# Designing a helical minibinder against a DUF7673 family protein

A tryptophan, with its broad aromatic ring, sits on a helix near the N-terminus of our target, a DUF7673 family protein from Gammaproteobacteria. The site around it includes arginines, a loop and several helical leucines.

The target sequence, possibly one domain of the protein, is: ADPIEQDDTQWQRTRAAREAAGLPALVRLFEVAQTHGGQAATVRRFLLGLYNGHAWPMNLNDLRGLDGSTQADVLAVLAMDMSPRREIHHYVAGAEALLRTWGQRRTKKR

The starting binder, 64 residues long, is: SSVWEEFEEELDEGEAEEFYEEKLEEFLMEKIKSGESFSLAEVLKELRQYLEEKMREFLKRRKQ

The binder has three helices. Helix 1 lies against target W11 and T14, helix 2 against target L60, L75 and L78, and helix 3 against target F46, L50 and M82. The loop joining the last two helices follows target G53 to N59.

All structures and binding changes here are a computer model's predictions, not experimental observations. Each variant is compared with its parent, the best design so far. Target residues are labelled as such, and all others belong to the binder.

## Variant 1: E8D, E13V, Y20F, F38L

This variant is predicted to bind much more weakly, and its position on the target is uncertain. In the parent, E8 hydrogen-bonds to target T14, Y20 packs against that threonine, E13 grazes target A17, and F38 rests on target L60. Shortening E8 and shrinking F38 could loosen separate parts of the interface, but their effects cannot be told apart.

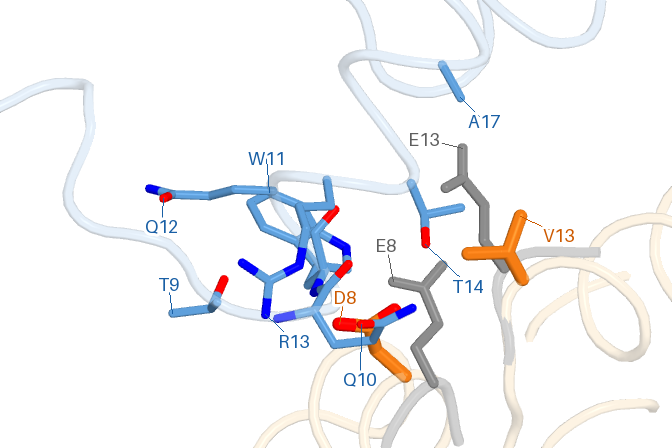
E8D and E13V, overlaid on the parent's pose near target R13, T14 and A17, with old side chains gray, new ones orange and target residues blue. Throughout, dashed lines are the polar contacts of just the one model drawn; the text goes by what most predictions agree on, which may be fewer bonds.

## Variant 2: E5M, K31W, I32H, S37H

The result is a far poorer predicted binder with no reliable pose. The parent's K31 and I32 both cover target L60, while S37 hydrogen-bonds to the backbone of target N59 and E5 only brushes target W11. Rigid rings at positions 31, 32 and 37 may fit this stretch badly.

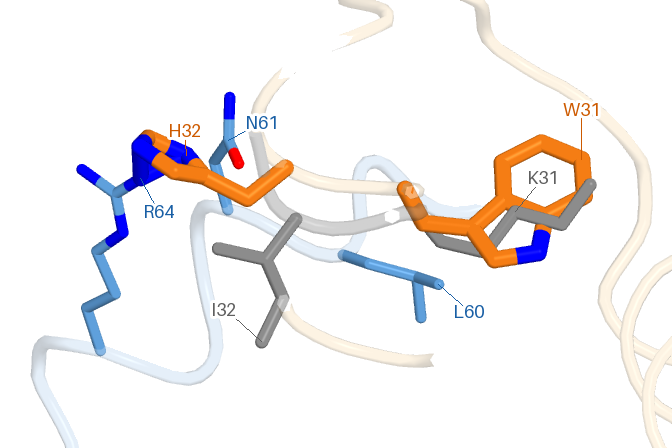
I32H and K31W beside target L60, N61 and R64.

## Variant 3: I32L, G35S, E36Q, L40S

Predicted binding is much weaker, and the model cannot place the binder confidently. L40 normally packs against target F46, G49 and L50, a nonpolar patch that a small, polar serine would cover poorly. The other mutations alter I32, on target L60, and the adjoining loop, so they may also contribute.

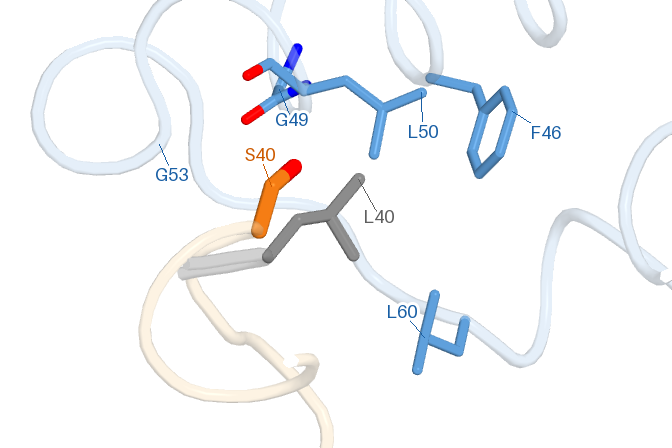
L40S, overlaid on the parent's pose near target F46, G49 and L50.

## Variant 4: E17R, L44M

This pair is predicted to bind far more weakly. On helix 3, M44 touches target L78, D81 and M82 just as leucine did. On helix 2, R17 gives up a marginal contact with target A17. These contacts do not explain so large a loss, although a positive charge near target R13 and R18 could be unfavorable.

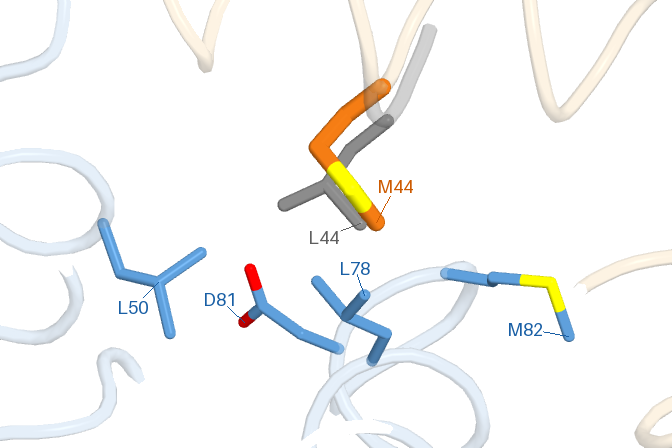
L44M among target L50, L78, D81 and M82.

## Variant 5: E17D, L40M, A41F, L44F

These mutations give a much poorer predicted binder whose pose is unresolved. Apart from E17D, all fall at the start of helix 3, where L40 meets target F46 and L50, A41 lies close to target G53, and L44 meets target L78. The added aromatic bulk may crowd this surface.

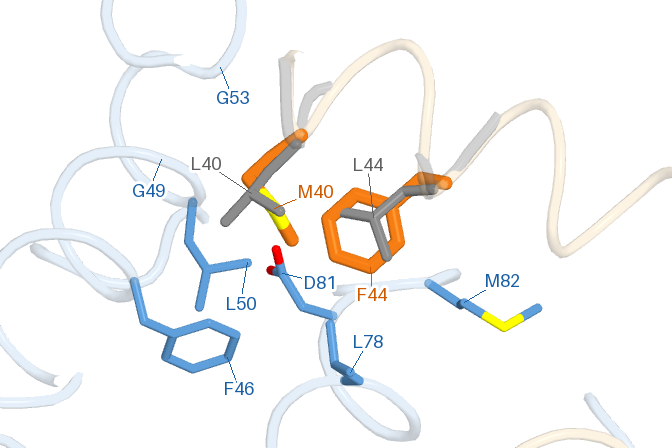
L40M and L44F near target F46, L50, L78 and M82.

## Variant 6: L24T, E36K

The variant is predicted to bind much more weakly, with no dependable pose. Threonine offers less nonpolar surface than L24, which packs on target L75, and is less suited to a helix. E36K reverses a charge at the edge of target M58 to L60. Either could be responsible.

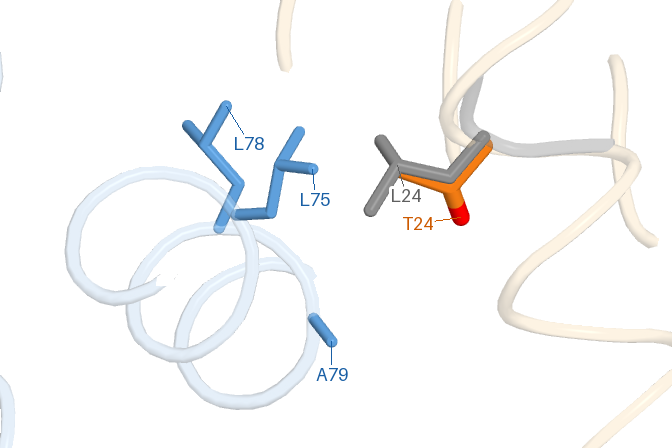
L24T, overlaid on the parent's pose near target L75, L78 and A79.

## Variant 7: Y20F, L47V

This is a poorer predicted binder than the parent. F20 keeps the contact with target T14 and adds target W11, while V47 still reaches target M82. Elsewhere, W4 loses target M82. Removing a hydroxyl and shortening a leucine may subtly shift the helices, but the contacts offer no clear cause.

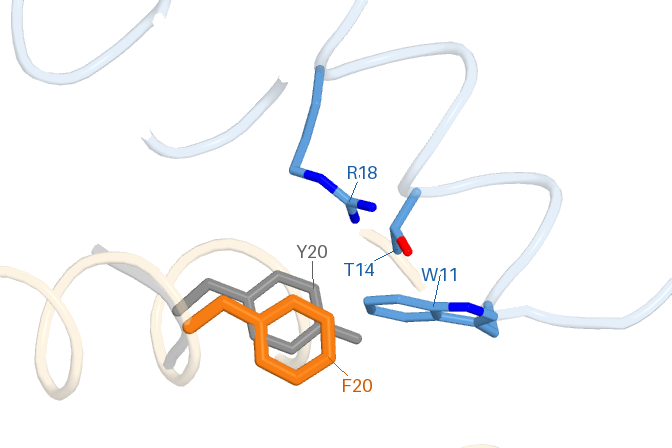
Y20F beside target W11, T14 and R18.

## Variant 8: K31G, F38Q

Predicted binding weakens greatly, and no convincing pose emerges. Both original side chains pack on target L60. Glycine removes one of them and tends to destabilize helices, while glutamine makes the other polar. Together they probably leave that leucine poorly covered.

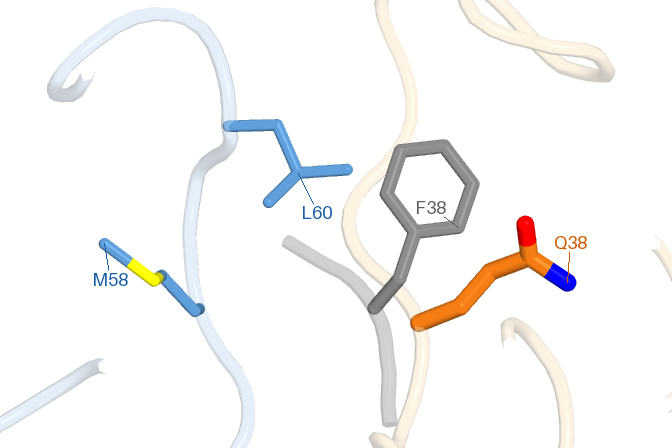
F38Q, overlaid on the parent's pose near target M58 and L60.

## Variant 9: E5S, S39H

This variant is predicted to bind more tightly. S39 hydrogen-bonded to the backbone of target G53, whereas H39 bonds to that of target H54 and packs against target H54, W56 and P57. The backbones of L40 and A41 now bond to target G53, and S5 touches target Q10. A closer fit between the loops may explain the gain, though E5S could share in it. Both mutations pass into the new parent.

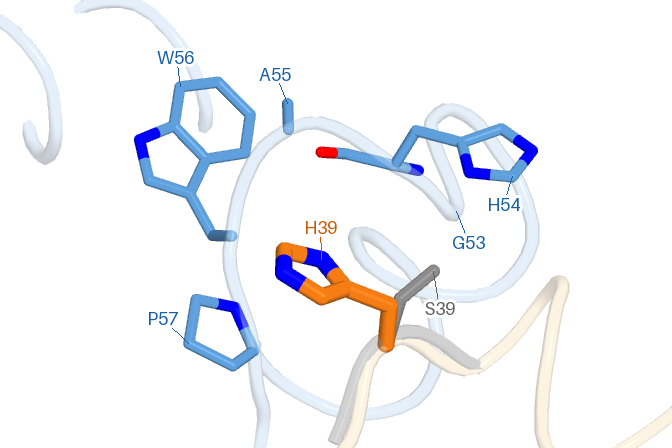
S39H beside target G53, H54, W56 and P57.

## Variant 10: I32L, L44E

Here the binder is predicted to bind far more weakly and has no assured pose. I32 packs on target L60, N61 and R64, and leucine's different branching may disturb that fit. L44E puts a negative charge into a packed position beside target D81, inviting repulsion.

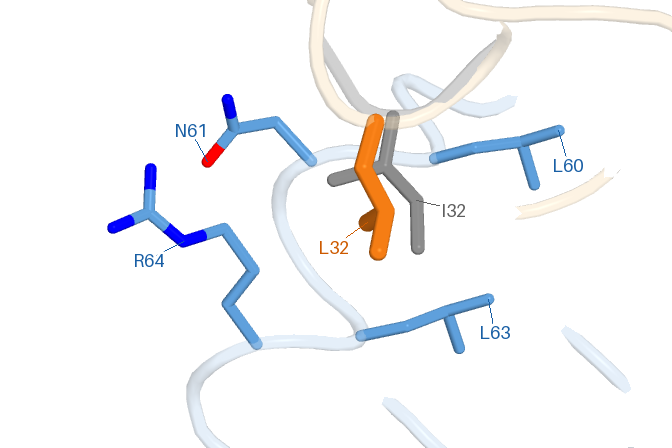
I32L, overlaid on the parent's pose near target L60, N61 and R64.

## Variant 11: E8N, L51M

The pair yields a poorer predicted binder. N8 still touches target T14 but lacks the hydrogen bonds that E8 made to target R13 and T14. M51 stays on target M82, while Y20 loses target T14 and H39 loses target W56. A looser fit along the target's N-terminal helix is a plausible cause.

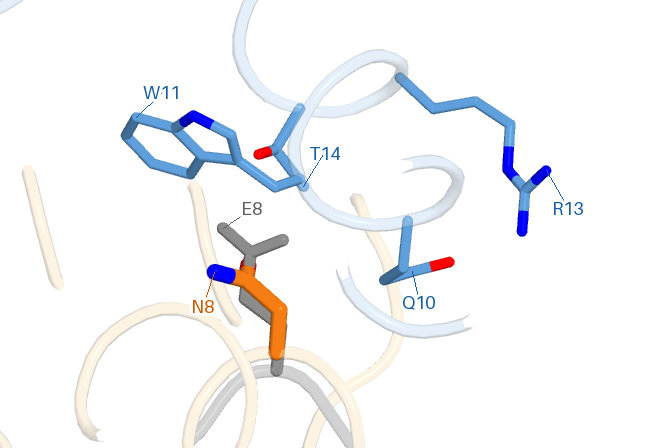
E8N near target Q10, R13 and T14.

## Variant 12: F38D, A41Y

This variant is predicted to bind much more weakly, and its placement is doubtful. Aspartate replaces the ring on target L60 with a charge. Tyrosine adds bulk where A41 sits close enough to bond to the backbone of target G53. Either could pry the loops apart.

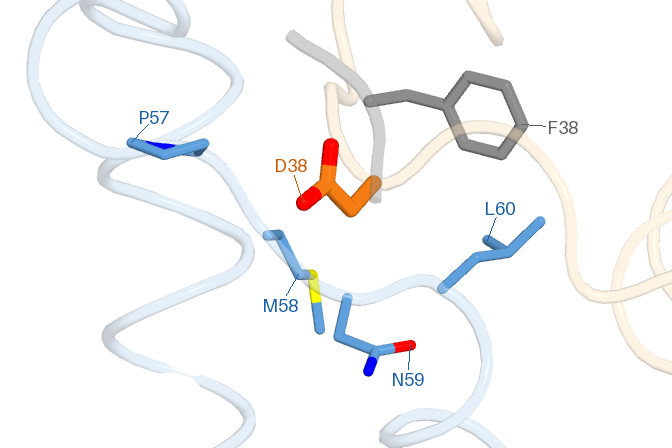
F38D beside target M58, N59 and L60.

## Variant 13: S5K, E8Q, I32V, R48M

The outcome is a far poorer predicted binder. V32 preserves isoleucine's contacts, but K5 lets go of target Q10, and Q8 moves there from target R13 and T14. M48 cannot make arginine's hydrogen bond to the backbone of target M82. V43 also loses target L60, so the cost may be spread across the interface.

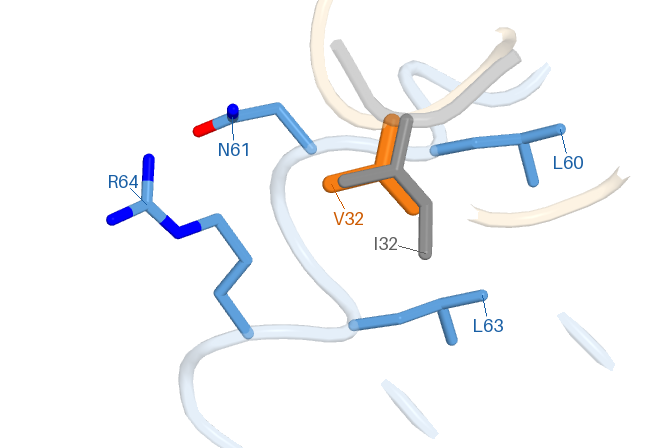
I32V against target L60, N61 and R64.

## Variant 14: Y20F, E36P, S37I, H39S

Predicted binding is considerably weaker. S39 barely reaches the target loop that histidine packed against, and I37 cannot keep serine's hydrogen bond to target N59. P36 gains a backbone bond with target L60 and F20 adds target R18, but I32 loses its bond to target N61. The new contacts apparently fail to make up for the rearranged loop.

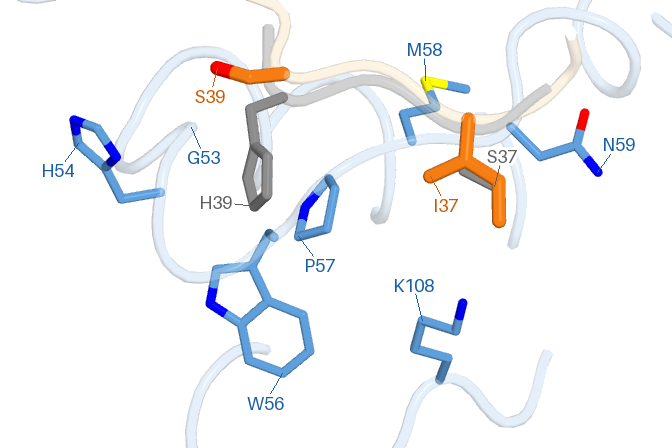
H39S and S37I along target G53, H54, P57 and N59.

## Variant 15: E8D, E17M, E25K, G35N

This combination is a better predicted binder. M17 packs on target A17 and R18, which glutamate scarcely reached, probably because a flexible nonpolar chain suits alanine and the arginine's hydrocarbon stem. N35 keeps glycine's backbone bond to target N59 and adds one through its side chain. K25 stays on target L75, and Y20 gains a bond to the backbone of target W11.

D8 makes no steady contact, so E8's hydrogen bonds are dispensable in this setting. No mutation can be credited alone, and all four are carried forward.

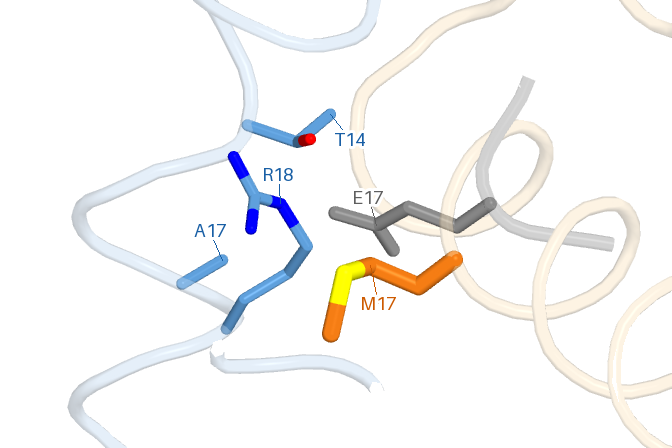
E17M beside target T14, A17 and R18.

## Variant 16: E13L, S37T, F38V, Y50F

The variant is predicted to bind far more weakly. L13 shifts from target A17 to target R13 and T14, and T37 packs on target P57. V38 retains the contacts with target M58 and L60 using a smaller side chain, while position 50 remains off the interface. Y20 loses its bond to target W11, but the contacts hardly account for a decline this large.

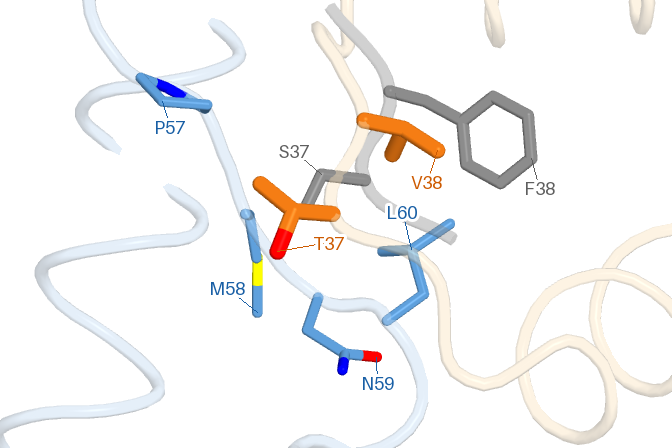
F38V and S37T along target P57, M58 and L60.

## Variant 17: K25F, N35D

These mutations make a much poorer predicted binder with no settled pose. A rigid ring replaces the flexible lysine on target L75. Aspartate matches asparagine in size, but its charged side chain cannot donate a hydrogen bond, which may matter beside target N59.

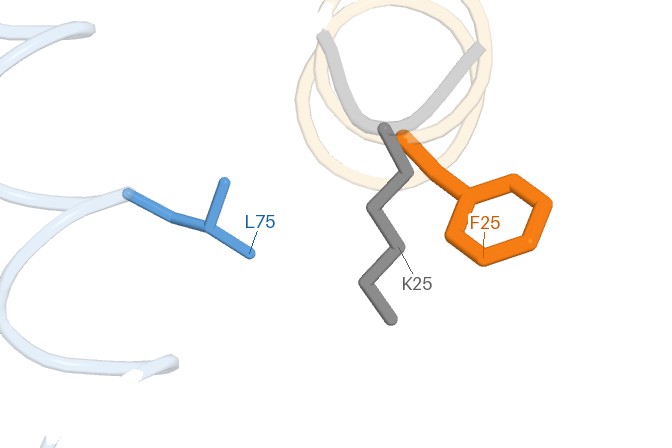
K25F, overlaid on the parent's pose near target L75.

## Variant 18: E13L, S37T

Predicted binding is essentially unchanged, and the parent stays. L13 trades target A17 for target T14, and T37 packs on target P57 and M58. Because both mutations are tolerated together, the loss in variant 16 points to F38V, Y50F or both. Position 38 touches the target directly, whereas position 50 might act through the binder's fold.

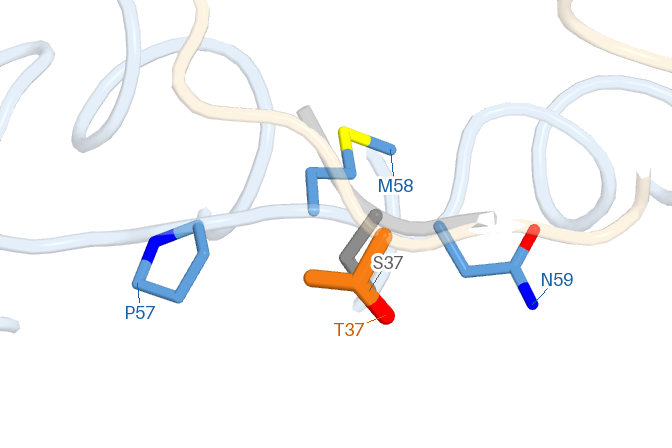
S37T beside target P57, M58 and N59.

## Variant 19: L11I, H39N

This variant is predicted to bind more tightly, and both mutations are kept. In the first loop, I11 packs on target Q10, where leucine made a backbone hydrogen bond. N39 gives up histidine's contacts with target H54 and P57 and rests on target G53, while L40 gains target L60. The smaller residue may let helix 3 seat better, though the contacts do not establish this. The histidine contacts from variant 9 are evidently not essential.

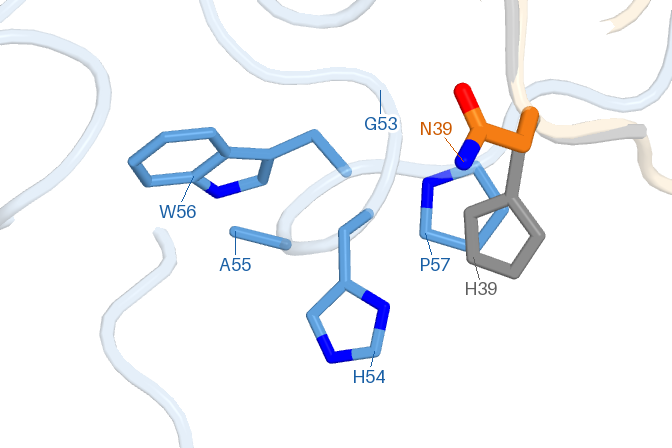
H39N beside target G53, H54 and P57.

## What this target wants from a binder

The best design is variant 19: SSVWSEFDEEIDEGEAMEFYEEKLKEFLMEKIKSNESFNLAEVLKELRQYLEEKMREFLKRRKQ

It carries E5S, E8D, L11I, E17M, E25K, G35N and S39N, and is predicted to bind far more tightly than the starting design, with a confidently modelled interface.

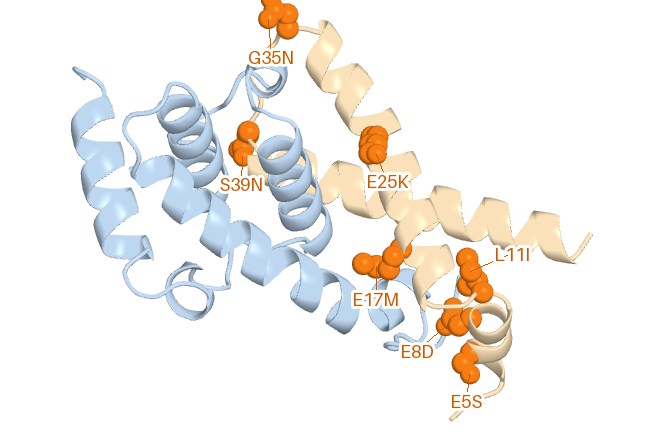
The final complex, with the target pale blue, the binder pale orange and side chains that differ from the start as orange spheres.

The predictions favor a nonpolar core. I32, F38 and L40 surround target L60 with help from the stem of K31, and L40 also covers target F46 and L50. L24, L44 and L47 meet target L78. Every variant altering position 24, 31, 32, 38, 40 or 44 is a much poorer predicted binder, although none tests one mutation alone.

Along the target's N-terminal helix, the favored design mixes packing with polar pairing. M17 lies on target A17 and R18, I11 on target Q10, and D8 now forms a salt bridge with target R13. The hydroxyl of Y20 bonds to the backbone of target W11, while R48, L51 and E52 pack against that tryptophan.

In the loop, the predictions favor asparagine at position 35 for hydrogen bonding to target N59, a compact asparagine at 39, and the backbone pairing of F38 with target M58. They argue against charged or small polar replacements in the core, aromatic bulk at position 41, and removing the hydroxyl at position 20. Even conservative swaps in the core call for caution, since a variant can keep the same contact partners and still be predicted to bind much more weakly.